# Side-chain swaps in a minibinder against a PbsX family transcriptional regulator

The site on this PbsX family transcriptional regulator posed a mixed chemical problem. A strand running through Trp10 offered backbone groups for hydrogen bonding, an aromatic and aliphatic patch lay beside it, and charged residues bordered both. An 84-residue minibinder had to meet these surfaces together.

Target sequence: MSATFSVTKWDEQPVSEEMIDFPINRVQAEYELEGDLKGKAWVEYLLYYLESNKEDGHLATARITGFLHFEGQYKGKTGTFTAAEKGIFDKGSLDSPGMIIKGTGELHSLVGSYQYDFVGDNSKLILDFKDNE

Starting binder: MLTIEEIADKLYEKFGNVNIVGDFGVYFPMNSVFGSIKTILKDYKFEDKESKREYIEKLLEIFIDKFPEENKKKMTKYVKRRLS

The predicted pose of the binder on its target:
Amino acid sequence: MSATFSVTKWDEQPVSEEMIDFPINRVQAEYELEGDLKGKAWVEYLLYYLESNKEDGHLATARITGFLHFEGQYKGKTGTFTAAEKGIFDKGSLDSPGMIIKGTGELHSLVGSYQYDFVGDNSKLILDFKDNE
Amino acid sequence: MLTIEEIADKLYEKFGNVNIVGDFGVYFPMNSVFGSIKTILKDYKFEDKESKREYIEKLLEIFIDKFPEENKKKMTKYVKRRLS
């Protein structure tokens, strides 16, 4: 099961400028999703940069924590869910799984996790969801 | 059939709402831009793979030129790495 996402908003702001050697940035993002998830997600991240290279961002390493809130349809069922994301971006590779905290509507019994897949030309969520109802 | 300038305008309408500050922040939105380009150009005909690559490079130059200078630098580096 998978969904393709498109990033339609990415608003990154520094929130720890006084800590020059250890920048923390906040990201407010929005995704459009198609596939087994169809709808929109709102995302709040904090990014803590462990390593950065101003000349070449592909050398960056950051810890990621945040929440994704989805509204739309999962395989035809309508509702919302919120997930907690925690992971690492390391030199172009993303490992930041999301764990469902709570669903609503027809998704109220939805549990499970997802992982990001940035391989090739796709931006995908790989879903491991279970609907107990 | 859309011109290269019309395609760049459409990309900016959809993906222009970005503020890239950290070294990580370019990857998410730009990967979505590449995905959209693949979809938009699906039915276009190119003489060969190199002609398609050159078209995409030019399209991205026009798109990136619409952004503030700091964003341009990060986006340009990403594109060069992705297309190399």

All structures and binding effects described here were computed, not measured. Each variant was compared with the reference, the best design up to that point. Three-letter names denote target residues, and binder residues are spelled out.

## 1. Positions 29 and 77

Proline 29 to arginine was combined with lysine 77 to glutamate. The proline had rested on Trp10, and the lysine against Glu55 and Asp56. The variant ranked far lower and had no reliable placement on the target. Charge beside the indole, or repulsion between acids, may have been responsible.

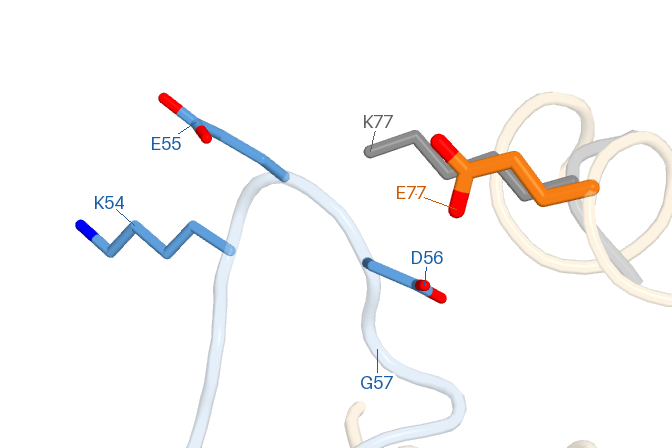
Lysine 77 to glutamate near Glu55 and Asp56, with the old side chain gray, the new one orange and target residues blue. Dashes in these pictures mark polar contacts in a single prediction; a bond that most other predictions lack is treated as absent in the text.

## 2. Positions 21 and 24

The swaps were valine 21 to glutamate, in the binder's loop, and phenylalanine 24 to methionine, in helix 2. Valine had touched Glu12 and Pro14, while phenylalanine sat among Trp10, Leu47, Tyr49, Ile64 and Phe89. Predicted binding was reduced. Glutamate only grazed the like-charged Glu12, and methionine stopped packing on Tyr49, suggesting a looser fit.

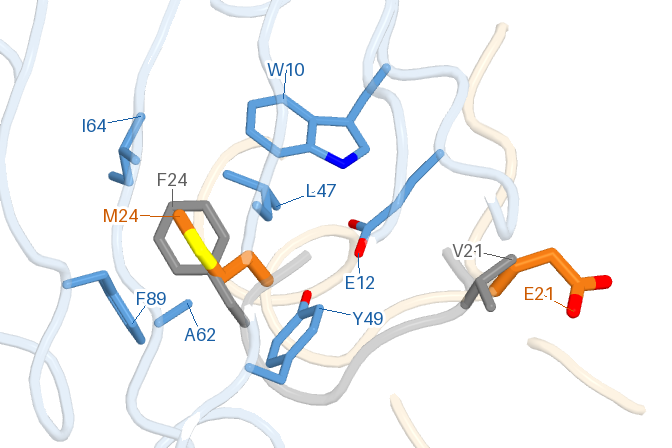
Phenylalanine 24 to methionine and valine 21 to glutamate, with Trp10, Glu12 and Phe89.

## 3. Positions 14 and 17

This variant changed lysine 14 to arginine and asparagine 17 to aspartate. The helix 1 lysine had touched Thr8 and paired with Glu32; the asparagine lay against Lys9, its backbone bonded to Trp10. The pair was predicted to be advantageous and became the reference. Arginine kept the salt bridge and added a hydrogen bond to Ser6. Aspartate retained the old contacts, its charge plausibly complementing Lys9.

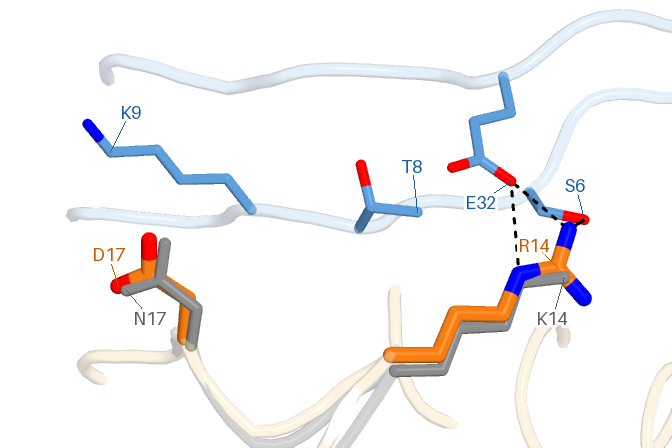
Lysine 14 to arginine and asparagine 17 to aspartate, with Ser6, Lys9 and Glu32.

## 4. Positions 19 and 77

Asparagine 19 to alanine accompanied lysine 77 to alanine. The asparagine had hydrogen-bonded to the backbone of Trp10 and Glu12, whereas the lysine now only brushed Gly57. Predicted binding was greatly reduced, and no dependable complex emerged. Losing the amide that reached the Glu12 backbone seemed the likelier cause.

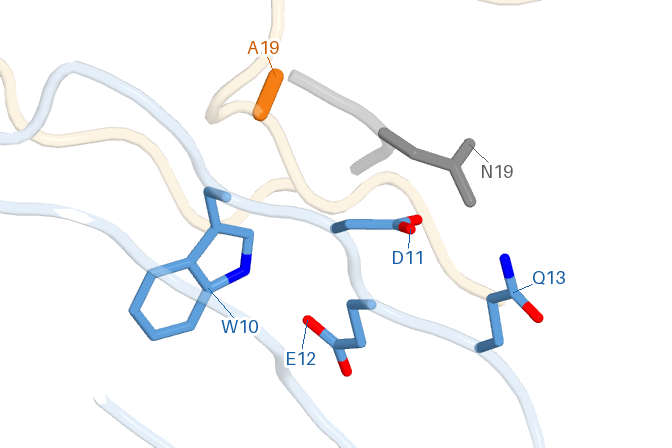
Asparagine 19 to alanine beside Trp10 and Glu12, laid onto the earlier design's pose.

## 5. Positions 14, 19 and 31

Here the swaps were arginine 14 to lysine, asparagine 19 to threonine and asparagine 31 to glutamine. The old residues had bonded, respectively, to Ser6 and Glu32, to the Trp10 and Glu12 backbone, and to Asn122 and Ser123. The variant ranked much lower. Glutamine found backbone partners in Phe118, Gly120 and Asn122, but these apparently could not offset lysine's loss of Ser6 and threonine's loss of Glu12.

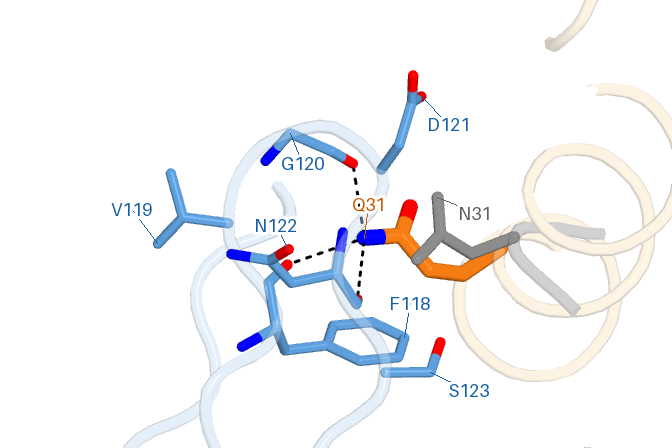
Asparagine 31 to glutamine, with the target segment from Phe118 to Ser123.

## 6. Positions 22, 24 and 28

Glycine 22 to alanine, phenylalanine 24 to tyrosine and phenylalanine 28 to asparagine were made together. Glycine had skimmed Glu12 and Tyr49, while the rings flanked Trp10, with position 28 also reaching Phe5, Val7 and Phe118. The set was predicted to be severely damaging, leaving the binding mode uncertain. Polar groups probably suited this greasy patch poorly.

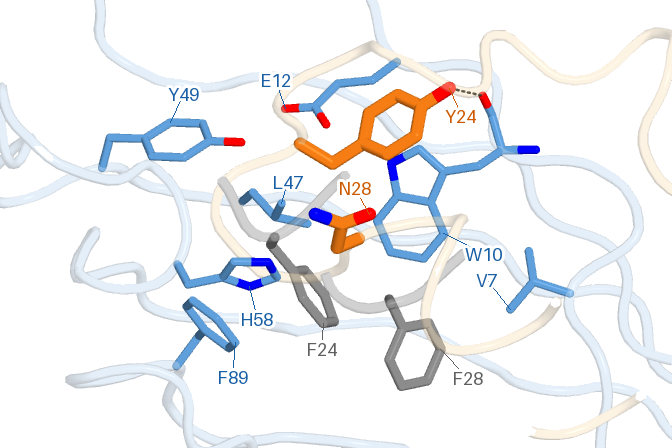
Phenylalanine 24 to tyrosine and phenylalanine 28 to asparagine, with Val7, Trp10 and Phe89.

## 7. Positions 17, 27 and 31

This variant carried aspartate 17 to glutamate, tyrosine 27 to glutamate and asparagine 31 to aspartate. Aspartate had adjoined Lys9, tyrosine had covered Leu59, Phe89 and Gly92, and asparagine had bonded to Asn122 and Ser123. Predicted binding fell sharply. Glutamate 27 traded the ring's packing for a hydrogen bond to His58. The acids at 17 and 31 lay near Glu30 and Asp121, respectively, where repulsion was plausible.

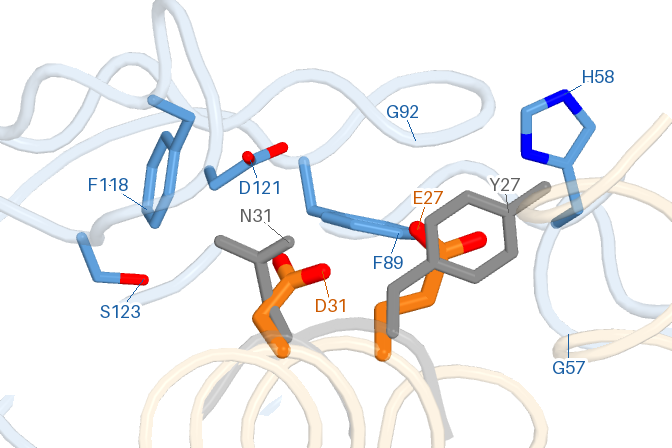
Tyrosine 27 to glutamate and asparagine 31 to aspartate, with His58, Phe89 and Asp121.

## 8. Positions 20, 21 and 27

Isoleucine 20 to phenylalanine joined valine 21 to isoleucine and tyrosine 27 to phenylalanine. Position 20 had lacked a lasting contact, valine had touched Glu12, and tyrosine had lain on Leu59, Phe89 and Gly92. The variant ranked higher and replaced the reference. Phenylalanine 27 exchanged Leu59 for Phe118, perhaps settling into the aromatic patch more easily without a hydroxyl. Positions 20 and 21 gained no partners, and asparagine 31 lost its hydrogen bonds.

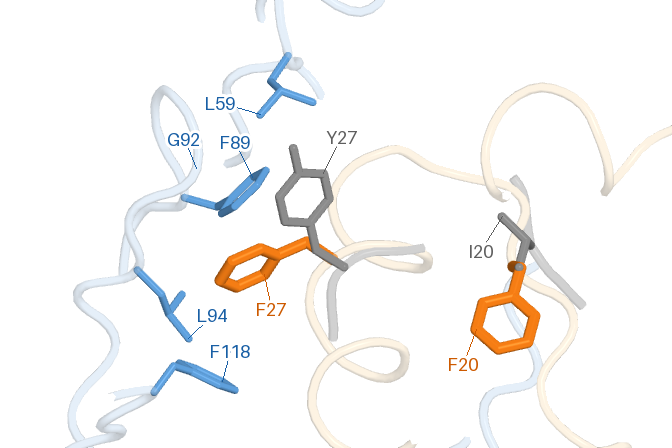
Tyrosine 27 to phenylalanine and isoleucine 20 to phenylalanine, with Phe89, Gly92 and Phe118.

## 9. Positions 23 and 31

Aspartate 23 to methionine was paired with asparagine 31 to valine. Aspartate had touched Leu59 and bonded to the Ala60 backbone; asparagine had leaned on Phe118. The swaps were predicted to be strongly damaging. Valine kept Phe118, while methionine lay along Asn53, Lys54, Gly57 and Ala60. Its side chain could not replace the carboxylate's hydrogen bond, a possible cause.

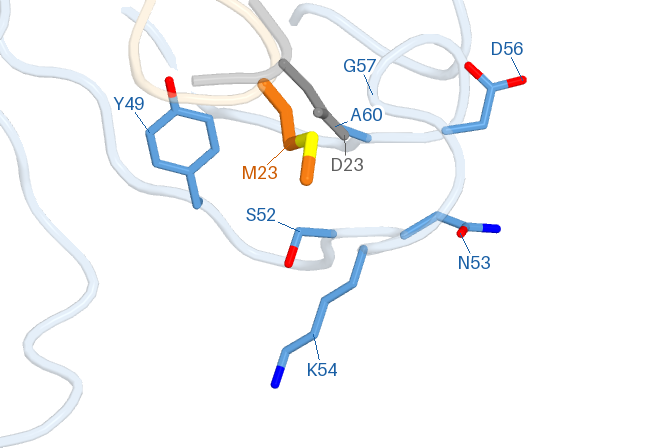
Aspartate 23 to methionine, with Asn53, Lys54, Gly57 and Ala60.

## 10. Positions 19, 23 and 31

The swaps were asparagine 19 to isoleucine, aspartate 23 to phenylalanine and asparagine 31 to threonine. The first two residues had bonded to the backbone at Glu12 and Ala60, and the third had touched Phe118. The variant ranked far lower and could not be placed with confidence. Hydrocarbon side chains presumably left those backbone groups unsatisfied.

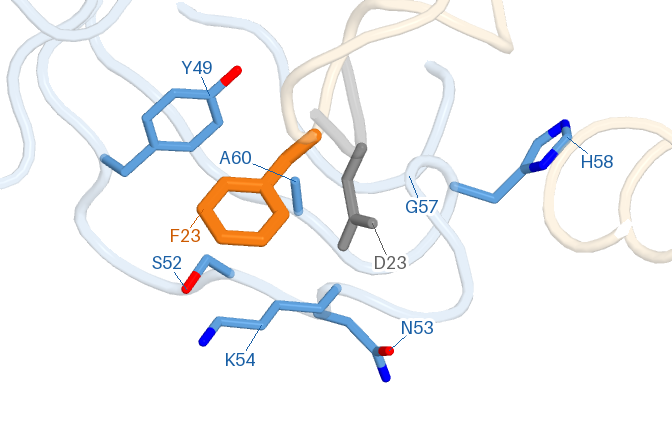
Aspartate 23 to phenylalanine, with Tyr49, His58 and Ala60.

## 11. Positions 14, 28 and 32

Arginine 14 to lysine came with phenylalanine 28 to threonine and serine 32 to asparagine. Arginine had engaged Ser6, Thr8 and Glu32, phenylalanine had spanned the patch around Trp10, and serine had bonded to the Val7 backbone. Predicted binding was greatly reduced. Asparagine added bonds to Phe5 and Ser123, but lysine lost the salt bridge. Threonine touched only Phe5, Trp10 and Phe118, and may have been too polar for them.

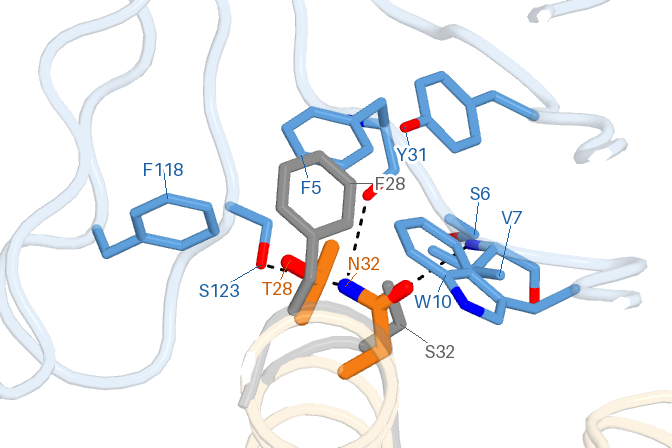
Phenylalanine 28 to threonine and serine 32 to asparagine, with Phe5, Val7 and Trp10.

## 12. Positions 15, 24 and 82

This variant combined phenylalanine 15 to histidine, phenylalanine 24 to histidine and arginine 82 to glutamine. The rings had packed on Val7 and in the pocket beside Trp10, respectively, and the helix 4 arginine had paired with Asp121. It ranked much lower. Histidine 15 bonded to the Val7 backbone, but histidine 24 lost Ile64 and Leu94, and the salt bridge vanished. Either loss could have mattered.

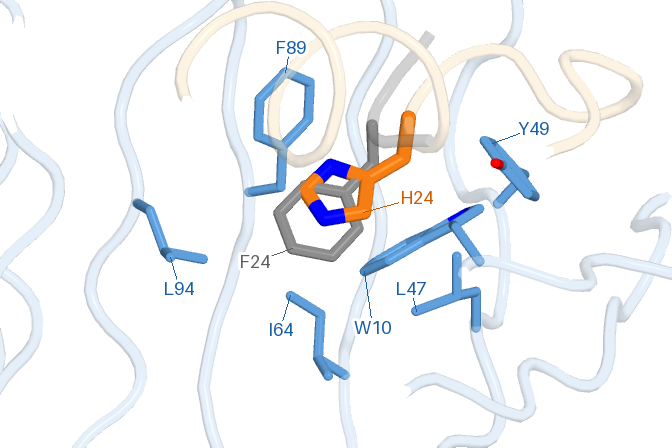
Phenylalanine 24 to histidine, with Trp10, Ile64 and Leu94.

## 13. Positions 14, 17 and 34

Arginine 14 to asparagine, aspartate 17 to glutamate and phenylalanine 34 to asparagine were introduced together. Their former partners included Ser6 and Glu32, Lys9, and, marginally, Asp121, in that order. The combination was predicted to be damaging. Glutamate preserved its contacts and asparagine 34 met Asp121, but asparagine 14 merely grazed Thr8, probably lacking the reach and charge for Glu32.

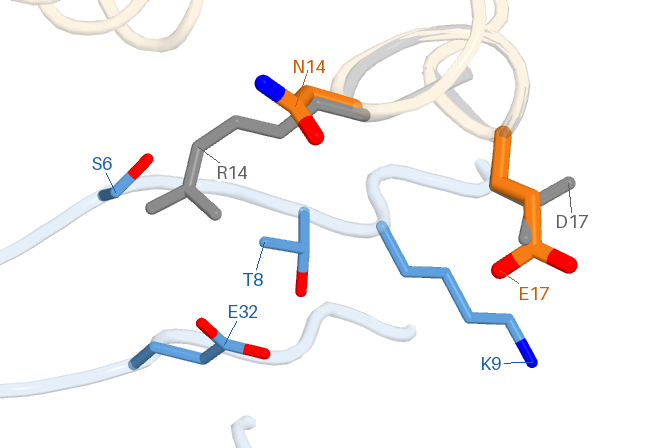
Aspartate 17 to glutamate and arginine 14 to asparagine, with Ser6, Lys9 and Glu32.

## 14. Positions 14, 23 and 81

The swaps were arginine 14 to tyrosine, aspartate 23 to valine and arginine 81 to lysine. Arginine 14 had bridged Ser6 and Glu32, aspartate had bonded to Ala60, and arginine 81 had touched Leu59. Predicted binding was reduced. Tyrosine hardly reached Thr8, valine packed on Gly57 and Ala60, and lysine moved to His58. The missing polar bonds offered a likely explanation.

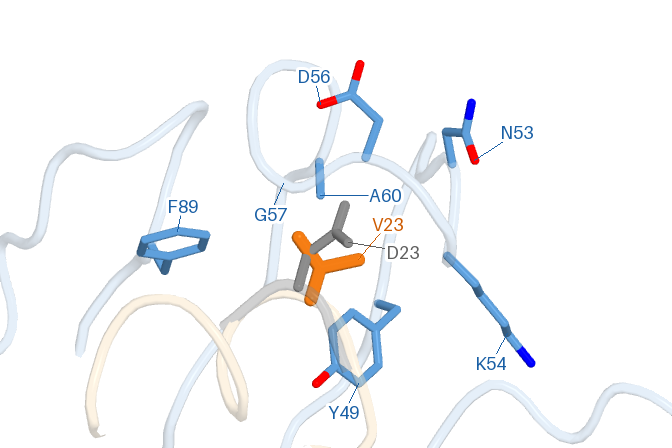
Aspartate 23 to valine, with Gly57 and Ala60.

## 15. Positions 15, 28 and 29

Phenylalanine 15 to tyrosine accompanied phenylalanine 28 to leucine and proline 29 to histidine. All three had touched Val7, the latter two also Trp10, and phenylalanine 28 extended across the hydrophobic patch. Predicted binding was improved, making this the reference. Tyrosine added a hydrogen bond to Ser6, leucine kept only Phe5, Trp10 and Phe118, and histidine scarcely met Val7. In the loop, phenylalanine 20 reached Trp10 and asparagine 19 regained backbone pairing with Glu12. Better seating along the strand may have outweighed the lost packing.

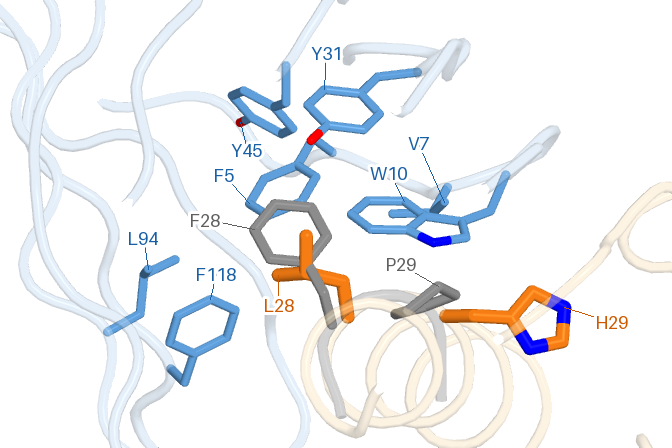
Phenylalanine 28 to leucine and proline 29 to histidine, with Phe5, Val7, Trp10 and Phe118.

## 16. Positions 15, 21 and 24

This variant made the swaps tyrosine 15 to aspartate, isoleucine 21 to leucine and phenylalanine 24 to tyrosine. Tyrosine had engaged Ser6 and Val7, isoleucine had covered Glu12 to Pro14 and Asn25, and phenylalanine had occupied its pocket. It ranked far lower. Aspartate made only glancing contact, leucine lost Pro14, and tyrosine 24 lost Tyr45. Neighboring arginine 14 also released Glu32, so the cost may have been shared.

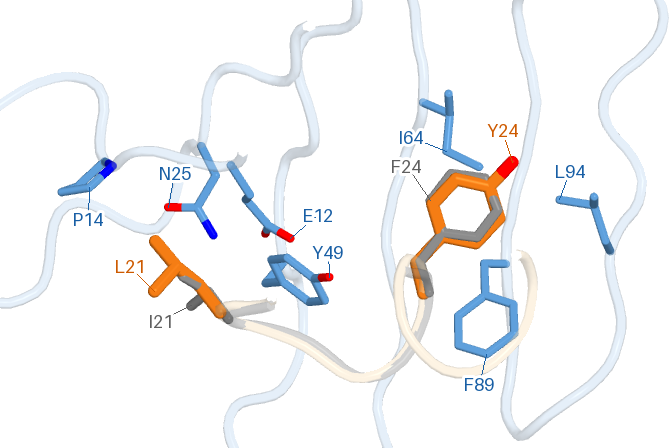
Phenylalanine 24 to tyrosine and isoleucine 21 to leucine, with Pro14, Tyr49 and Phe89.

## 17. Positions 21, 24 and 27

Isoleucine 21 to leucine recurred with phenylalanine 24 to tryptophan and phenylalanine 27 to histidine. Isoleucine's partners had included Asn25, phenylalanine 24's Tyr45 and Leu94, and phenylalanine 27's Phe89 and Phe118. The set was predicted to be highly damaging. Those contacts all disappeared, as tryptophan bonded to Tyr49 and histidine turned toward Gly57 and His58. The new hydrogen bonds apparently compensated poorly for hydrophobic packing.

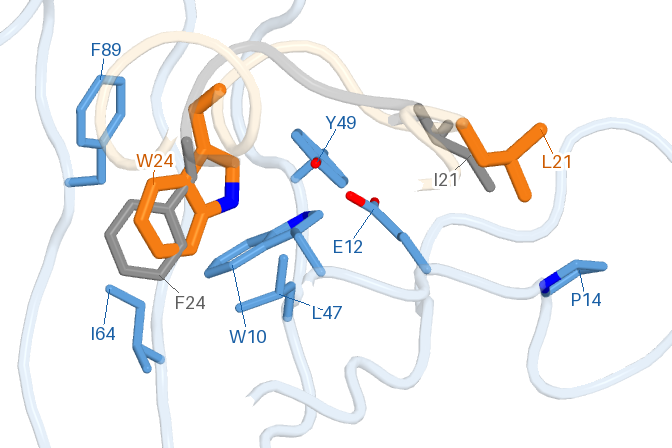
Phenylalanine 24 to tryptophan and isoleucine 21 to leucine, with Trp10, Pro14 and Tyr49.

## 18. Positions 17 and 22

Aspartate 17 to threonine was combined with glycine 22 to leucine. Aspartate had adjoined Lys9 and Trp10, and glycine had brushed Glu12, Tyr49 and Leu59. Predicted binding dropped steeply. Threonine kept the contacts and leucine packed on Tyr49, so local contacts explained little. Elsewhere, the bonds to Ser6 and valine 18's packing on Trp10 were lost, perhaps because the loop had shifted.

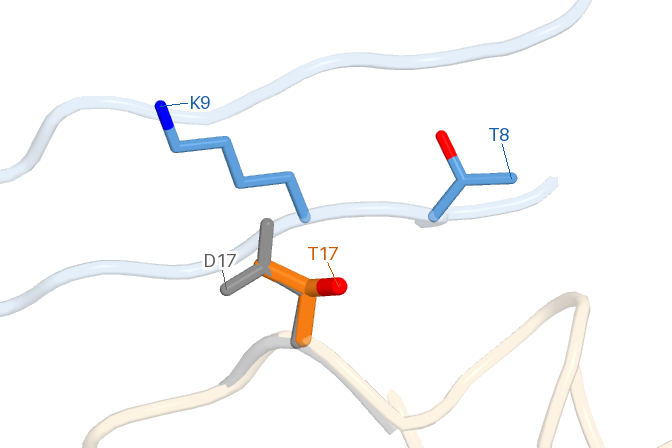
Aspartate 17 to threonine, with Thr8 and Lys9.

## 19. Positions 24, 28 and 34

The swaps were phenylalanine 24 to glycine, leucine 28 to valine and phenylalanine 34 to leucine. The first two residues had packed around Trp10, and the third had skimmed Asp121. The variant ranked lower. Glycine left the pocket largely empty, valine lost Phe5, and leucine 34 found no stable partner. Reduced hydrophobic burial was the probable cost.

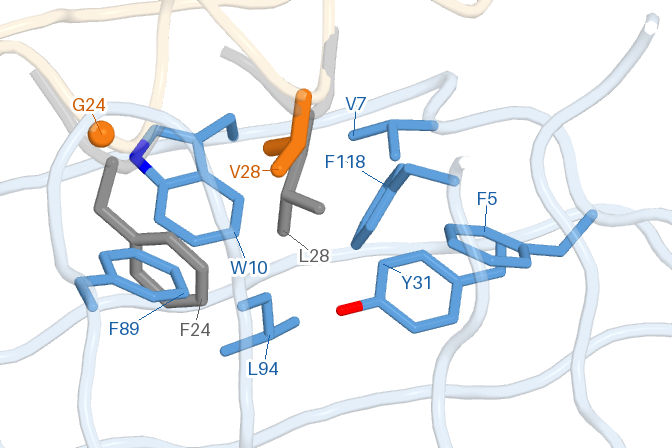
Leucine 28 to valine and phenylalanine 24 to glycine, with Phe5, Trp10 and Phe89.

## What the predictions favor

The best design was variant 15, which also carried the swaps of variants 3 and 8. It ranked far higher than the start, with a confidently modelled interface.

Final binder: MLTIEEIADKLYERYGDVNFIGDFGVFLHMNSVFGSIKTILKDYKFEDKESKREYIEKLLEIFIDKFPEENKKKMTKYVKRRLS

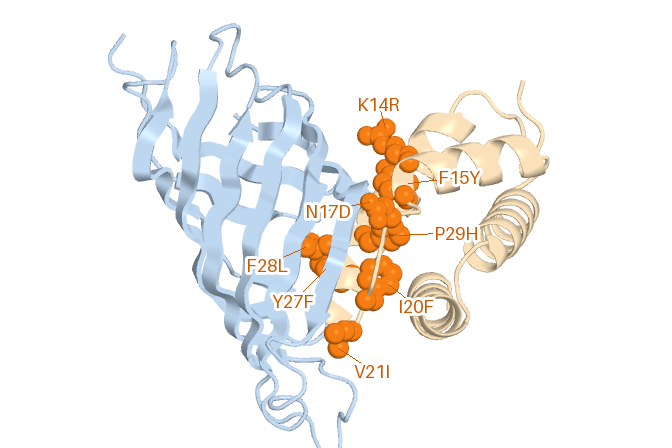
The final complex, with the target pale blue, the binder pale orange and side chains differing from the start as orange spheres.

Because swaps always came in groups, individual preferences remained inferences. The predictions favored a nonpolar face on helix 2: phenylalanine 24 in the pocket of Trp10, Leu47, Ile64 and Phe89, phenylalanine 27 against Phe89 and Phe118, and leucine 28 on Phe5 and Trp10. Along the target's strand, they favored arginine 14 for Ser6 and Glu32, tyrosine 15 for Ser6 and Val7, aspartate 17 beside Lys9, asparagine 19 for the Glu12 backbone and isoleucine 21 over Pro14. Aspartate 23 near Leu59 and Ala60, serine 32 at Val7 and arginine 82 at Asp121 completed the rim.

The predictions disfavored variants that replaced phenylalanine 24 or asparagine 19, put polar groups at 27 or 28, made position 23 hydrophobic, or exchanged glycine 22 or asparagine 31. Extra hydrogen bonds generally did not rescue variants that gave up the packing around Trp10 or the bonds along its strand.